# Redesigning a nanobody against an HTH-type transcriptional regulator

The target is an HTH-type transcriptional regulator from the TACK group, possibly one domain of it.

Target sequence: MQSQSSIEEGKNIKKPQKAGIFEENGVLYVNGDEYIIRVTSALANSTRLFILKYIKEHESDVGEIADLIKQSKANASAQIKKLEEAGLIRTTYKPGQRGVKKITVSNVKQIVINLE

Starting nanobody, numbered sequentially like the target: QVQLQESGGGLVQAGDSLRLSCAASGRNFEFYVLGWFRQAPGKEREFVAASLLQTYYADSVKGRFTISRNNAKNTVYLQMNSLKPEDTAVYYCVAVEGRKGYDPSDPSSYDYWGQGTQVTVSS

The two are predicted to dock like this:
Amino acid sequence: MQSQSSIEEGKNIKKPQKAGIFEENGVLYVNGDEYIIRVTSALANSTRLFILKYIKEHESDVGEIADLIKQSKANASAQIKKLEEAGLIRTTYKPGQRGVKKITVSNVKQIVINLE
Amino acid sequence: QVQLQESGGGLVQAGDSLRLSCAASGRNFEFYVLGWFRQAPGKEREFVAASLLQTYYADSVKGRFTISRNNAKNTVYLQMNSLKPEDTAVYYCVAVEGRKGYDPSDPSSYDYWGQGTQVTVSS
């Protein structure tokens, strides 16, 4: 016997999409207020938008990004971190001249924000 | 295959304005520094302005010249106001990849140079 769940049985009740940031085939799906704010806040900066568009075409380390935007490595790293926490970029490691090199990449082509 | 083509130069009187354009072709220049140098007769090439994320100006042109760009057209512009006879020069469009270590004011930073357009300002 199913107990009364007025929220689930009321008219216009929809099964909620799972809250979070999900990537599939280059599309970033953003569900839930917390995650919507995180993603939109990460993009609400001309420097971060420039970085995002750049690394979609150029795998880049922090030093290259710092040179590109004419900021310190610390500031560039902070910008990259905000983009990474929003799921807009990720870091990977490749062989470098002195061991491994931390490289930023992005496969995100489109962002879909679900307001429900 | 990379080409930078300037236009908009000419002869004007002191106090006039001119707008220079530079069309860049052969690749996408969205992430290139685009800029302007000038060379007066008998002088070395002199930095004027450059643009990528930020804009940079020589002290001699601040407040009078404005650099802007249209990335969809791969075009950079130099709006020159309150022109002086001292602004008389050949103006060169320049470009370099933004990820390279560049100094906007150093001519050796730039890999690509246009043919130049003459600006003459009479008193």

All structures and binding effects described here are computed, and none has been measured.

## Round 1: Leu53 to Pro

Is the binder improved by changing Leu53, in CDR2, to Pro? It appears not; predicted binding worsens. In the parent, the best design so far, Leu53 rests against the target's Thr47, Phe50 and Ile69. With proline, the binder has no reliable pose. Proline reaches less far and constrains the backbone, so it may both leave this largely nonpolar patch uncovered and distort the loop. Leu53 stays.

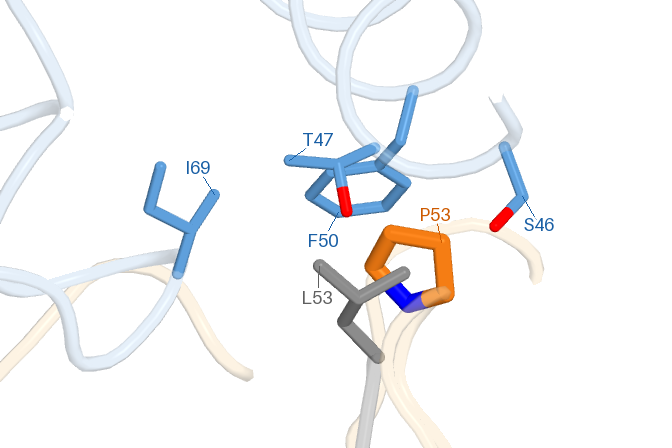
Leu53 to Pro, with the old side chain in gray, the new one in orange, and the target's Ser46, Thr47, Phe50 and Ile69 in blue. Dashes in these pictures mark polar contacts in a single prediction; the description keeps to bonds found in a majority of the models.

## Round 2: Gln54 to Trp

What does changing Gln54, in CDR2, to Trp do to binding? It strengthens predicted binding. Gln54 forms a hydrogen bond with the backbone of the target's Ile69. Tryptophan keeps such a bond and also lies against the target's Lys70, whose long carbon chain is a plausible partner for a flat ring.

There is an apparent cost elsewhere: the binder's Glu30 loses its salt bridge with the target's Lys53 and ends up near the like-charged target residue Glu57. The design comes out ahead nonetheless, and Trp54 is carried forward.

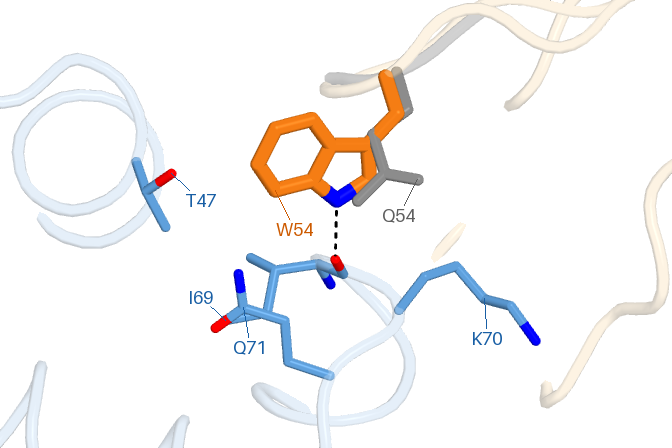
Gln54 to Trp, near the target's Thr47, Ile69, Lys70 and Gln71.

## Round 3: Lys100 to Met

Does the binder bind the target better with Lys100, in CDR3, changed to Met? No, it is predicted to bind worse. Lys100 has no consistent contact with the target, yet the methionine variant cannot be placed with confidence. The change removes a positive charge while keeping a long, flexible side chain, but the contacts do not explain the loss. The parent is kept.

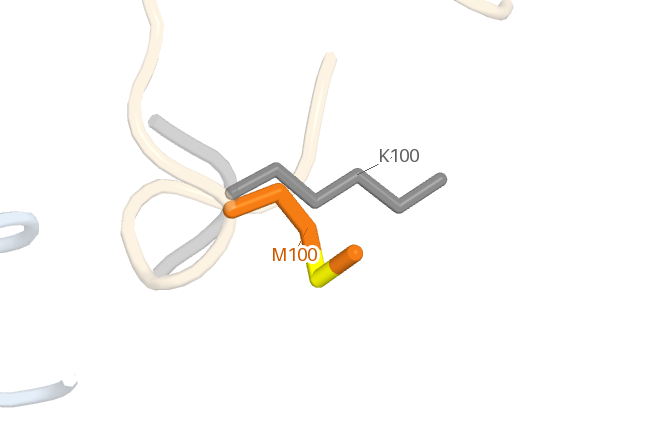
Lys100 to Met, with no target residue close enough to be drawn.

## Round 4: Phe31 to Met and Leu53 to Val

What does changing Phe31 to Met and Leu53 to Val do to the binder's affinity? It lowers predicted affinity sharply. Phe31, in CDR1, nestles among the target's Phe50, Lys53, Tyr54 and His58, while the binder's Leu53 covers the target's Thr47, Phe50 and Ile69. The variant has no dependable pose.

Both replacements are hydrophobic, but one gives up a ring and the other is a carbon shorter. That suggests shape matters around the target's Phe50, though the blame cannot be divided between the changes. Neither is kept.

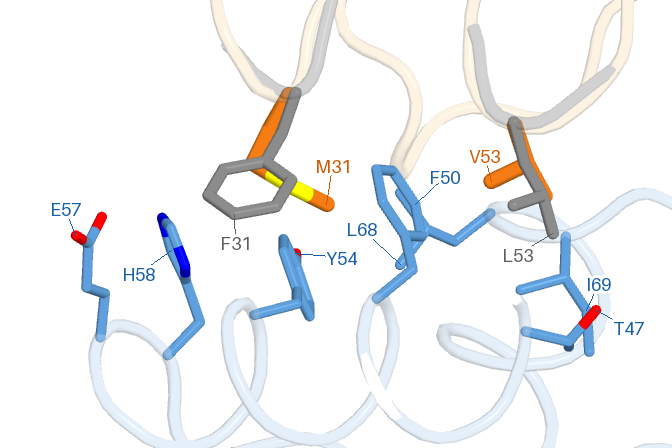
Phe31 to Met and Leu53 to Val, laid onto the parent's pose near target residues including Thr47, Phe50, Tyr54 and Ile69.

## Round 5: Phe31 to Leu

Is the binder improved by changing Phe31 to Leu alone? It appears not; predicted binding worsens greatly. The parent's ring touches the target's Phe50, Lys53, Tyr54 and His58, and with leucine no convincing complex emerges. Hydrophobic character alone seems insufficient: a branched side chain probably cannot match a broad, flat ring against these mostly aromatic neighbours. Phe31 stays.

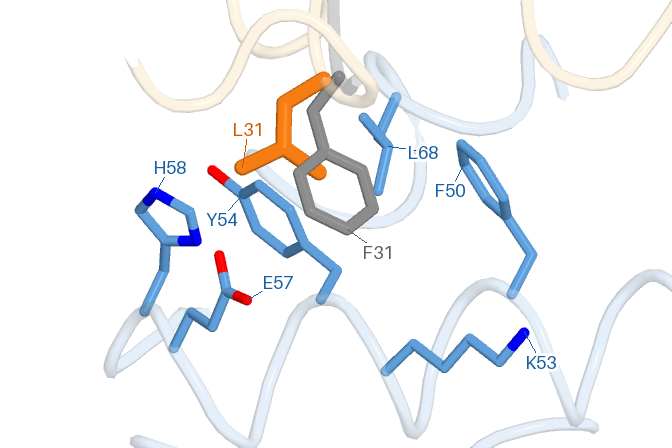
Phe31 to Leu, laid onto the parent's pose near target residues including Phe50, Lys53, Tyr54 and His58.

## Round 6: Arg99 to Gly

What does changing Arg99, in CDR3, to Gly do to binding? It weakens predicted binding severely. In this parent, Arg99 forms a salt bridge with the target's Glu64. Glycine removes the side chain altogether, and the binder's placement becomes uncertain. The lost charge pair may be responsible, as may extra flexibility in a loop that already has glycines at 98 and 101. Arg99 is retained.

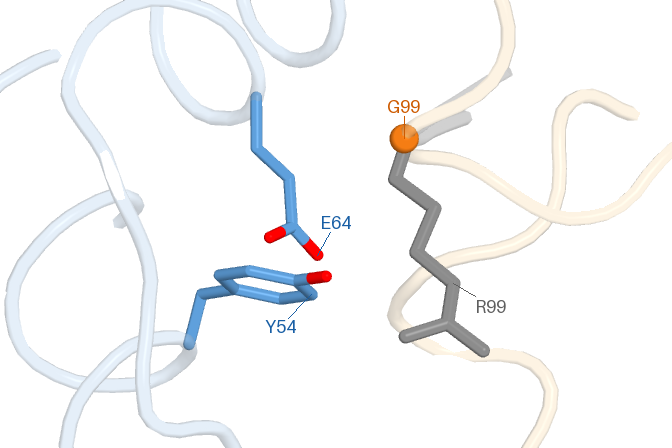
Arg99 to Gly, laid onto the parent's pose near the target's Tyr54 and Glu64.

## Round 7: Glu30 to Tyr and Gly98 to Ile

Does the binder bind the target better with Glu30 changed to Tyr and Gly98 to Ile? Yes, it is predicted to bind better. In CDR1, Glu30 sits near the target's similarly charged Glu57, whereas Tyr30 lies against the target's Phe50 and Lys53. In CDR3, Gly98 only grazes the target's Asp67 and Leu68, whereas Ile98 presses on the target's Tyr54 and Leu68. The binder's Phe31 also gains contact with the target's Glu57.

Relieving a repulsion and covering more nonpolar surface could each help, and this round does not separate them. Both changes enter the new parent.

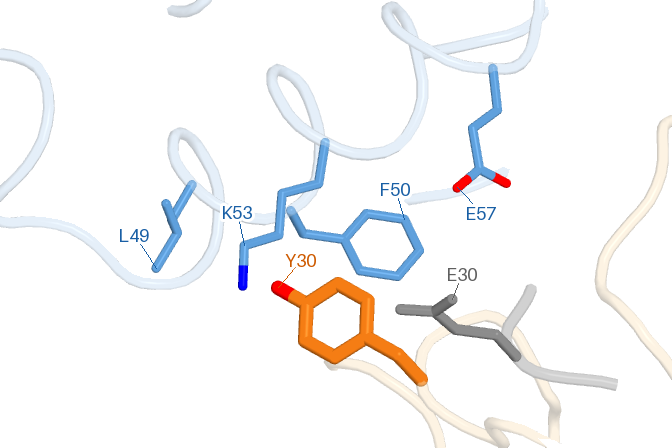
Glu30 to Tyr, near the target's Leu49, Phe50, Lys53 and Glu57.

## Round 8: Lys100 to Met

What does Lys100 to Met do to the affinity of this parent? Nothing meaningful; predicted affinity holds steady. Lys100 just brushes the target's Asp67, while methionine settles against the target's Glu64 and Asp67. Those acidic residues probably offer a nonpolar side chain little reward, so more contact need not raise predicted affinity. The change is less damaging than in round 3, but Lys100 stays.

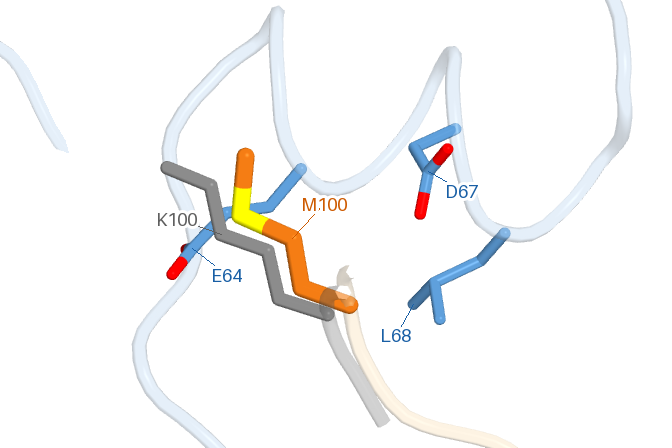
Lys100 to Met, near the target's Glu64, Asp67 and Leu68.

## Round 9: Gly101 to Leu

Is the binder improved by changing Gly101, in CDR3, to Leu? It appears not; predicted binding is far worse. Gly101 makes only glancing contact with the target's Asp67, and the leucine variant finds no reliable pose. So slight a contact does not explain the loss. Glycine may permit a backbone turn or a close approach that leucine cannot, and it remains in place.

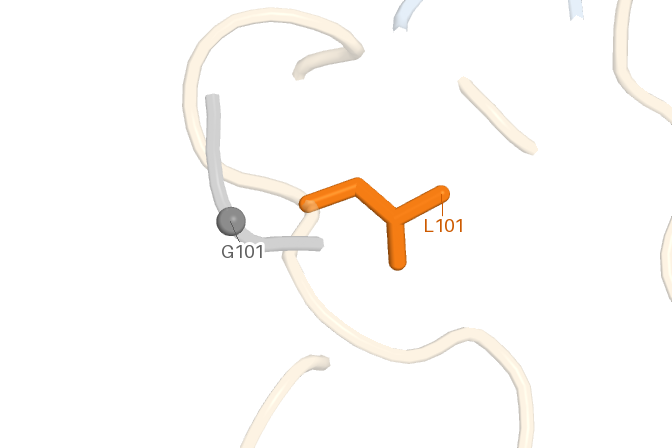
Gly101 to Leu, laid onto the parent's pose, with no target residue close enough to be drawn.

## Round 10: Phe31 to Gln

What does changing Phe31 to Gln do to binding? It weakens predicted binding greatly. Phe31 now touches the target's Phe50, Lys53, Tyr54 and Glu57, and glutamine leaves the complex poorly defined. Its amide could in principle hydrogen-bond to the charged neighbours, but that apparently cannot replace the ring's nonpolar surface. The parent stands.

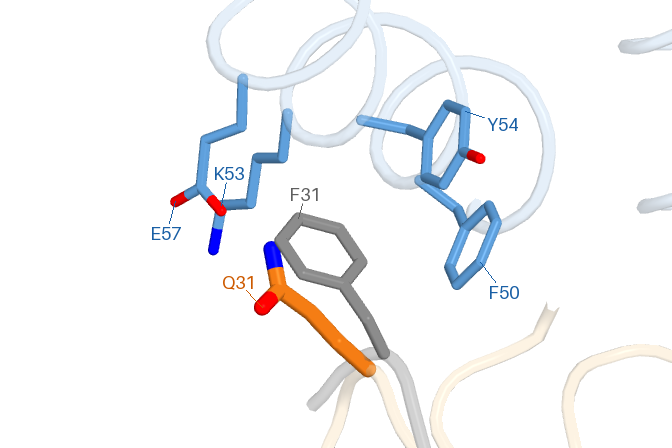
Phe31 to Gln, laid onto the parent's pose near the target's Phe50, Lys53, Tyr54 and Glu57.

## Round 11: Ile98 to Tyr

Does the binder bind the target better with Ile98 changed to Tyr? No, predicted binding is worse. Tyrosine keeps isoleucine's contacts with the target's Tyr54 and Leu68, and adds hydrogen bonds to the target's Asp67 and the backbone of its Leu68.

The contacts alone would suggest a gain. Perhaps the larger ring fits less comfortably, or the new bonds fail to repay the cost of stripping water from polar groups. Ile98 is kept.

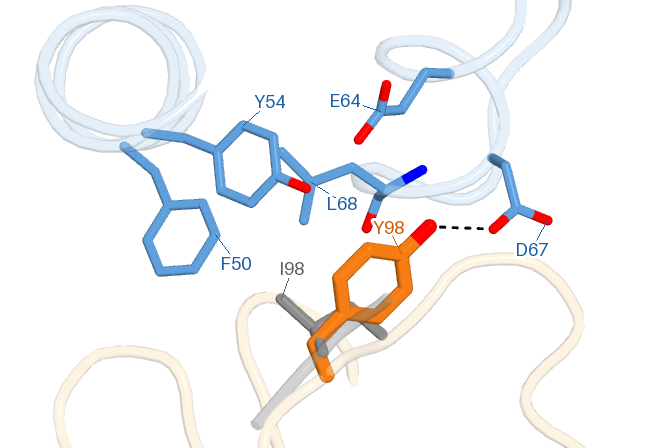
Ile98 to Tyr, near the target's Phe50, Tyr54, Glu64, Asp67 and Leu68.

## Round 12: Phe31 to Leu and Leu53 to Val

What does changing Phe31 to Leu and Leu53 to Val do to affinity? It lowers predicted affinity. The binder's Leu31 still meets the target's Phe50, Lys53 and Tyr54 but no longer its Glu57. The binder's Val53 keeps the target's Phe50 and Ile69 but loses its Thr47. The binder's Glu97 also comes near the like-charged target residue Glu57.

The smaller side chains seem to cover less of the target, though neither can be singled out. A pose survives here, unlike in round 5, possibly because Tyr30 and Ile98 lend support. Both changes are dropped.

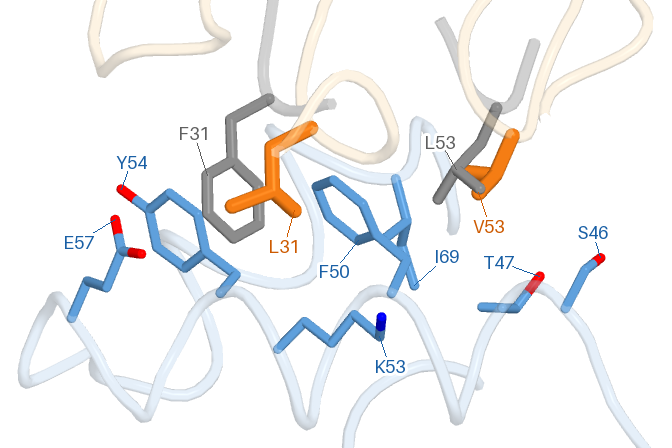
Phe31 to Leu and Leu53 to Val, near target residues including Thr47, Phe50, Lys53, Tyr54, Glu57 and Ile69.

## Round 13: Tyr30 to Ala and Phe31 to His

Is the binder improved by changing Tyr30 to Ala and Phe31 to His? It appears not; predicted binding falls steeply. Both parent rings lie against the target's Phe50 and Lys53, with Phe31 also reaching the target's Tyr54 and Glu57. The variant cannot be confidently placed. Alanine removes one ring and histidine makes the other smaller and more polar, so either or both could account for the loss. The parent is unchanged.

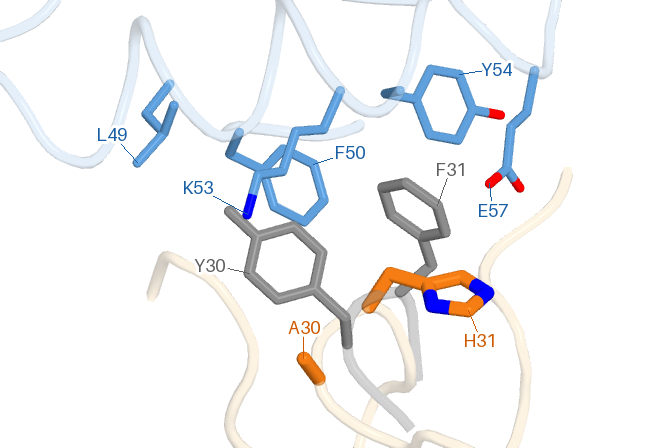
Tyr30 to Ala and Phe31 to His, laid onto the parent's pose near the target's Leu49, Phe50, Lys53, Tyr54 and Glu57.

## Round 14: Trp54 to Gln

What does changing the binder's Trp54 back to Gln do to binding? It strengthens predicted binding. In this parent, Trp54 hydrogen-bonds to the backbone of the target's Leu68 and leans on its Ile69 and Lys70. Glutamine gives up those contacts and restores the hydrogen bond to the target's Ile69 backbone. The binder's Phe31 also loses touch with the target's Glu57.

Round 2 favored the opposite change, so the preference seems to depend on the rest of the binder. Both winners bond to the target's Ile69 backbone, which may matter more than bulk, though that remains an inference. Gln54 is carried forward.

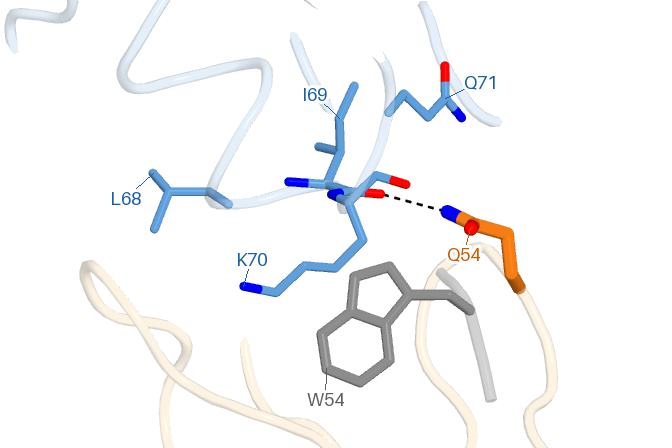
Trp54 to Gln, near the target's Leu68, Ile69, Lys70 and Gln71.

## Round 15: Phe31 to Arg

Does the binder bind the target better with Phe31 changed to Arg? No, it is predicted to bind far worse. Phe31 sits against the target's Phe50, Lys53 and Tyr54, and arginine yields no trustworthy pose. Although arginine can stack on aromatic rings, here it would bring a positive charge close to the target's Lys53. As with the other replacements, losing the phenyl ring is the likeliest cause. Phe31 stays.

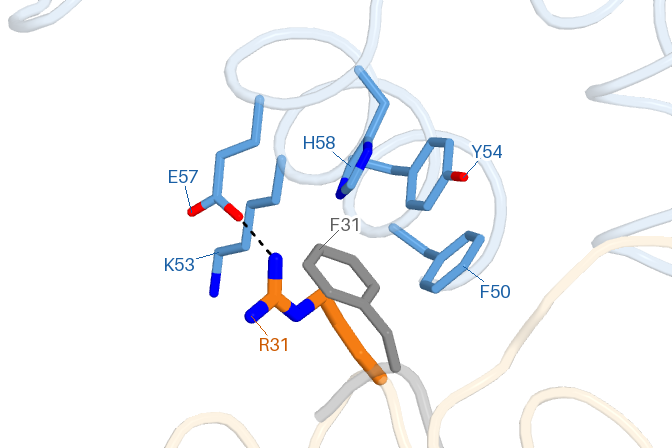
Phe31 to Arg, laid onto the parent's pose near the target's Phe50, Lys53, Tyr54, Glu57 and His58.

## Round 16: Lys100 to Met and Asp111 to Ala

What does changing Lys100 to Met and Asp111 to Ala, both in CDR3, do to affinity? Nothing meaningful; predicted affinity is about the same. Lys100 skims the target's Asp67 and Leu68, while methionine rests on the target's Glu64 and Asp67, as in round 8. Neither Asp111 nor its replacement makes lasting contact with the target, which fits the lack of effect. Neither change is adopted.

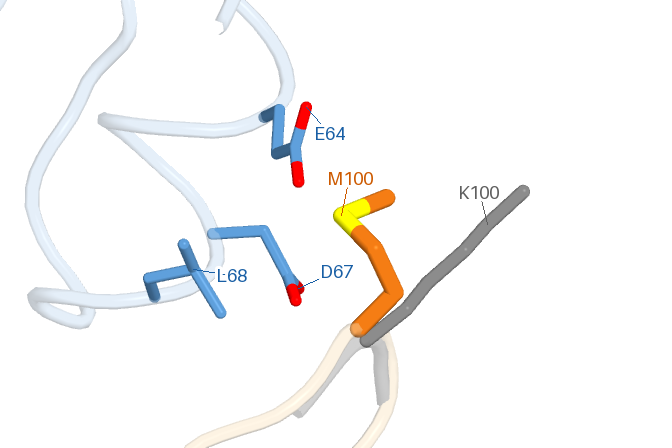
Lys100 to Met, near the target's Glu64, Asp67 and Leu68.

## The best design

The best design comes from round 14 and differs from the start only by Glu30 to Tyr and Gly98 to Ile. It is predicted to bind far better than the starting nanobody, with moderate confidence in the modelled interface.

Final sequence: QVQLQESGGGLVQAGDSLRLSCAASGRNFYFYVLGWFRQAPGKEREFVAASLLQTYYADSVKGRFTISRNNAKNTVYLQMNSLKPEDTAVYYCVAVEIRKGYDPSDPSSYDYWGQGTQVTVSS

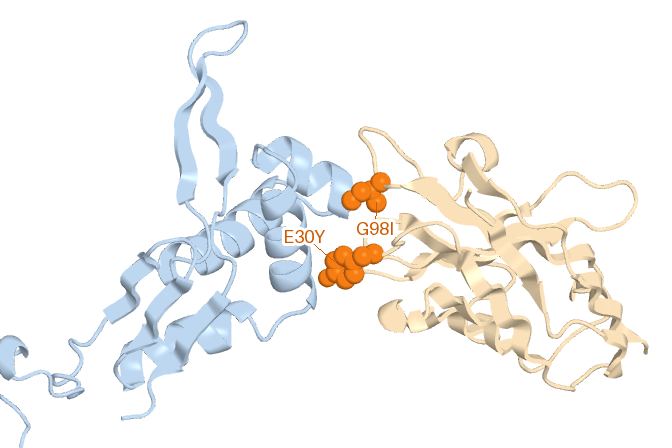
The whole final complex, with the target in pale blue, the binder in pale orange, and the side chains that differ from the start as orange spheres.

## What this target wants from a binder

The predictions favor nonpolar cover for the target's helical surface around Phe50, which the binder's Tyr30, Phe31, Leu52, Leu53 and Ile98 all touch. Binder position 31 has the clearest preference: phenylalanine, lying against the target's Phe50, Lys53 and Tyr54. Binder position 53 does best with leucine, which spans the target's Thr47, Phe50 and Ile69. Tyrosine at 30 and isoleucine at 98 are favored as a pair, with the isoleucine also reaching the target's Tyr54 and Leu68.

Along the target's stretch from Asp67 to Lys70, the modelled interface relies largely on hydrogen bonds involving backbone. The binder's Gln54 bonds to the target's Ile69 backbone, and the backbone of the binder's Gly101 bonds to the target's Asp67. The binder's Tyr102, never varied, lies against the target's Leu68 and Lys70 and hydrogen-bonds to both. The predictions also favor keeping Arg99 over glycine, although it has no steady contact in the final model.

On the binder, the predictions argue against replacing Phe31 with aliphatic, polar or charged residues, against proline at 53, tyrosine at 98 and leucine at 101, and perhaps against acidic side chains near the target's Glu57. Methionine at 100 brings no predicted gain, and tryptophan at 54 loses its advantage once Tyr30 and Ile98 are present. A good fit around the target's Phe50 appears to matter more than simply adding contacts.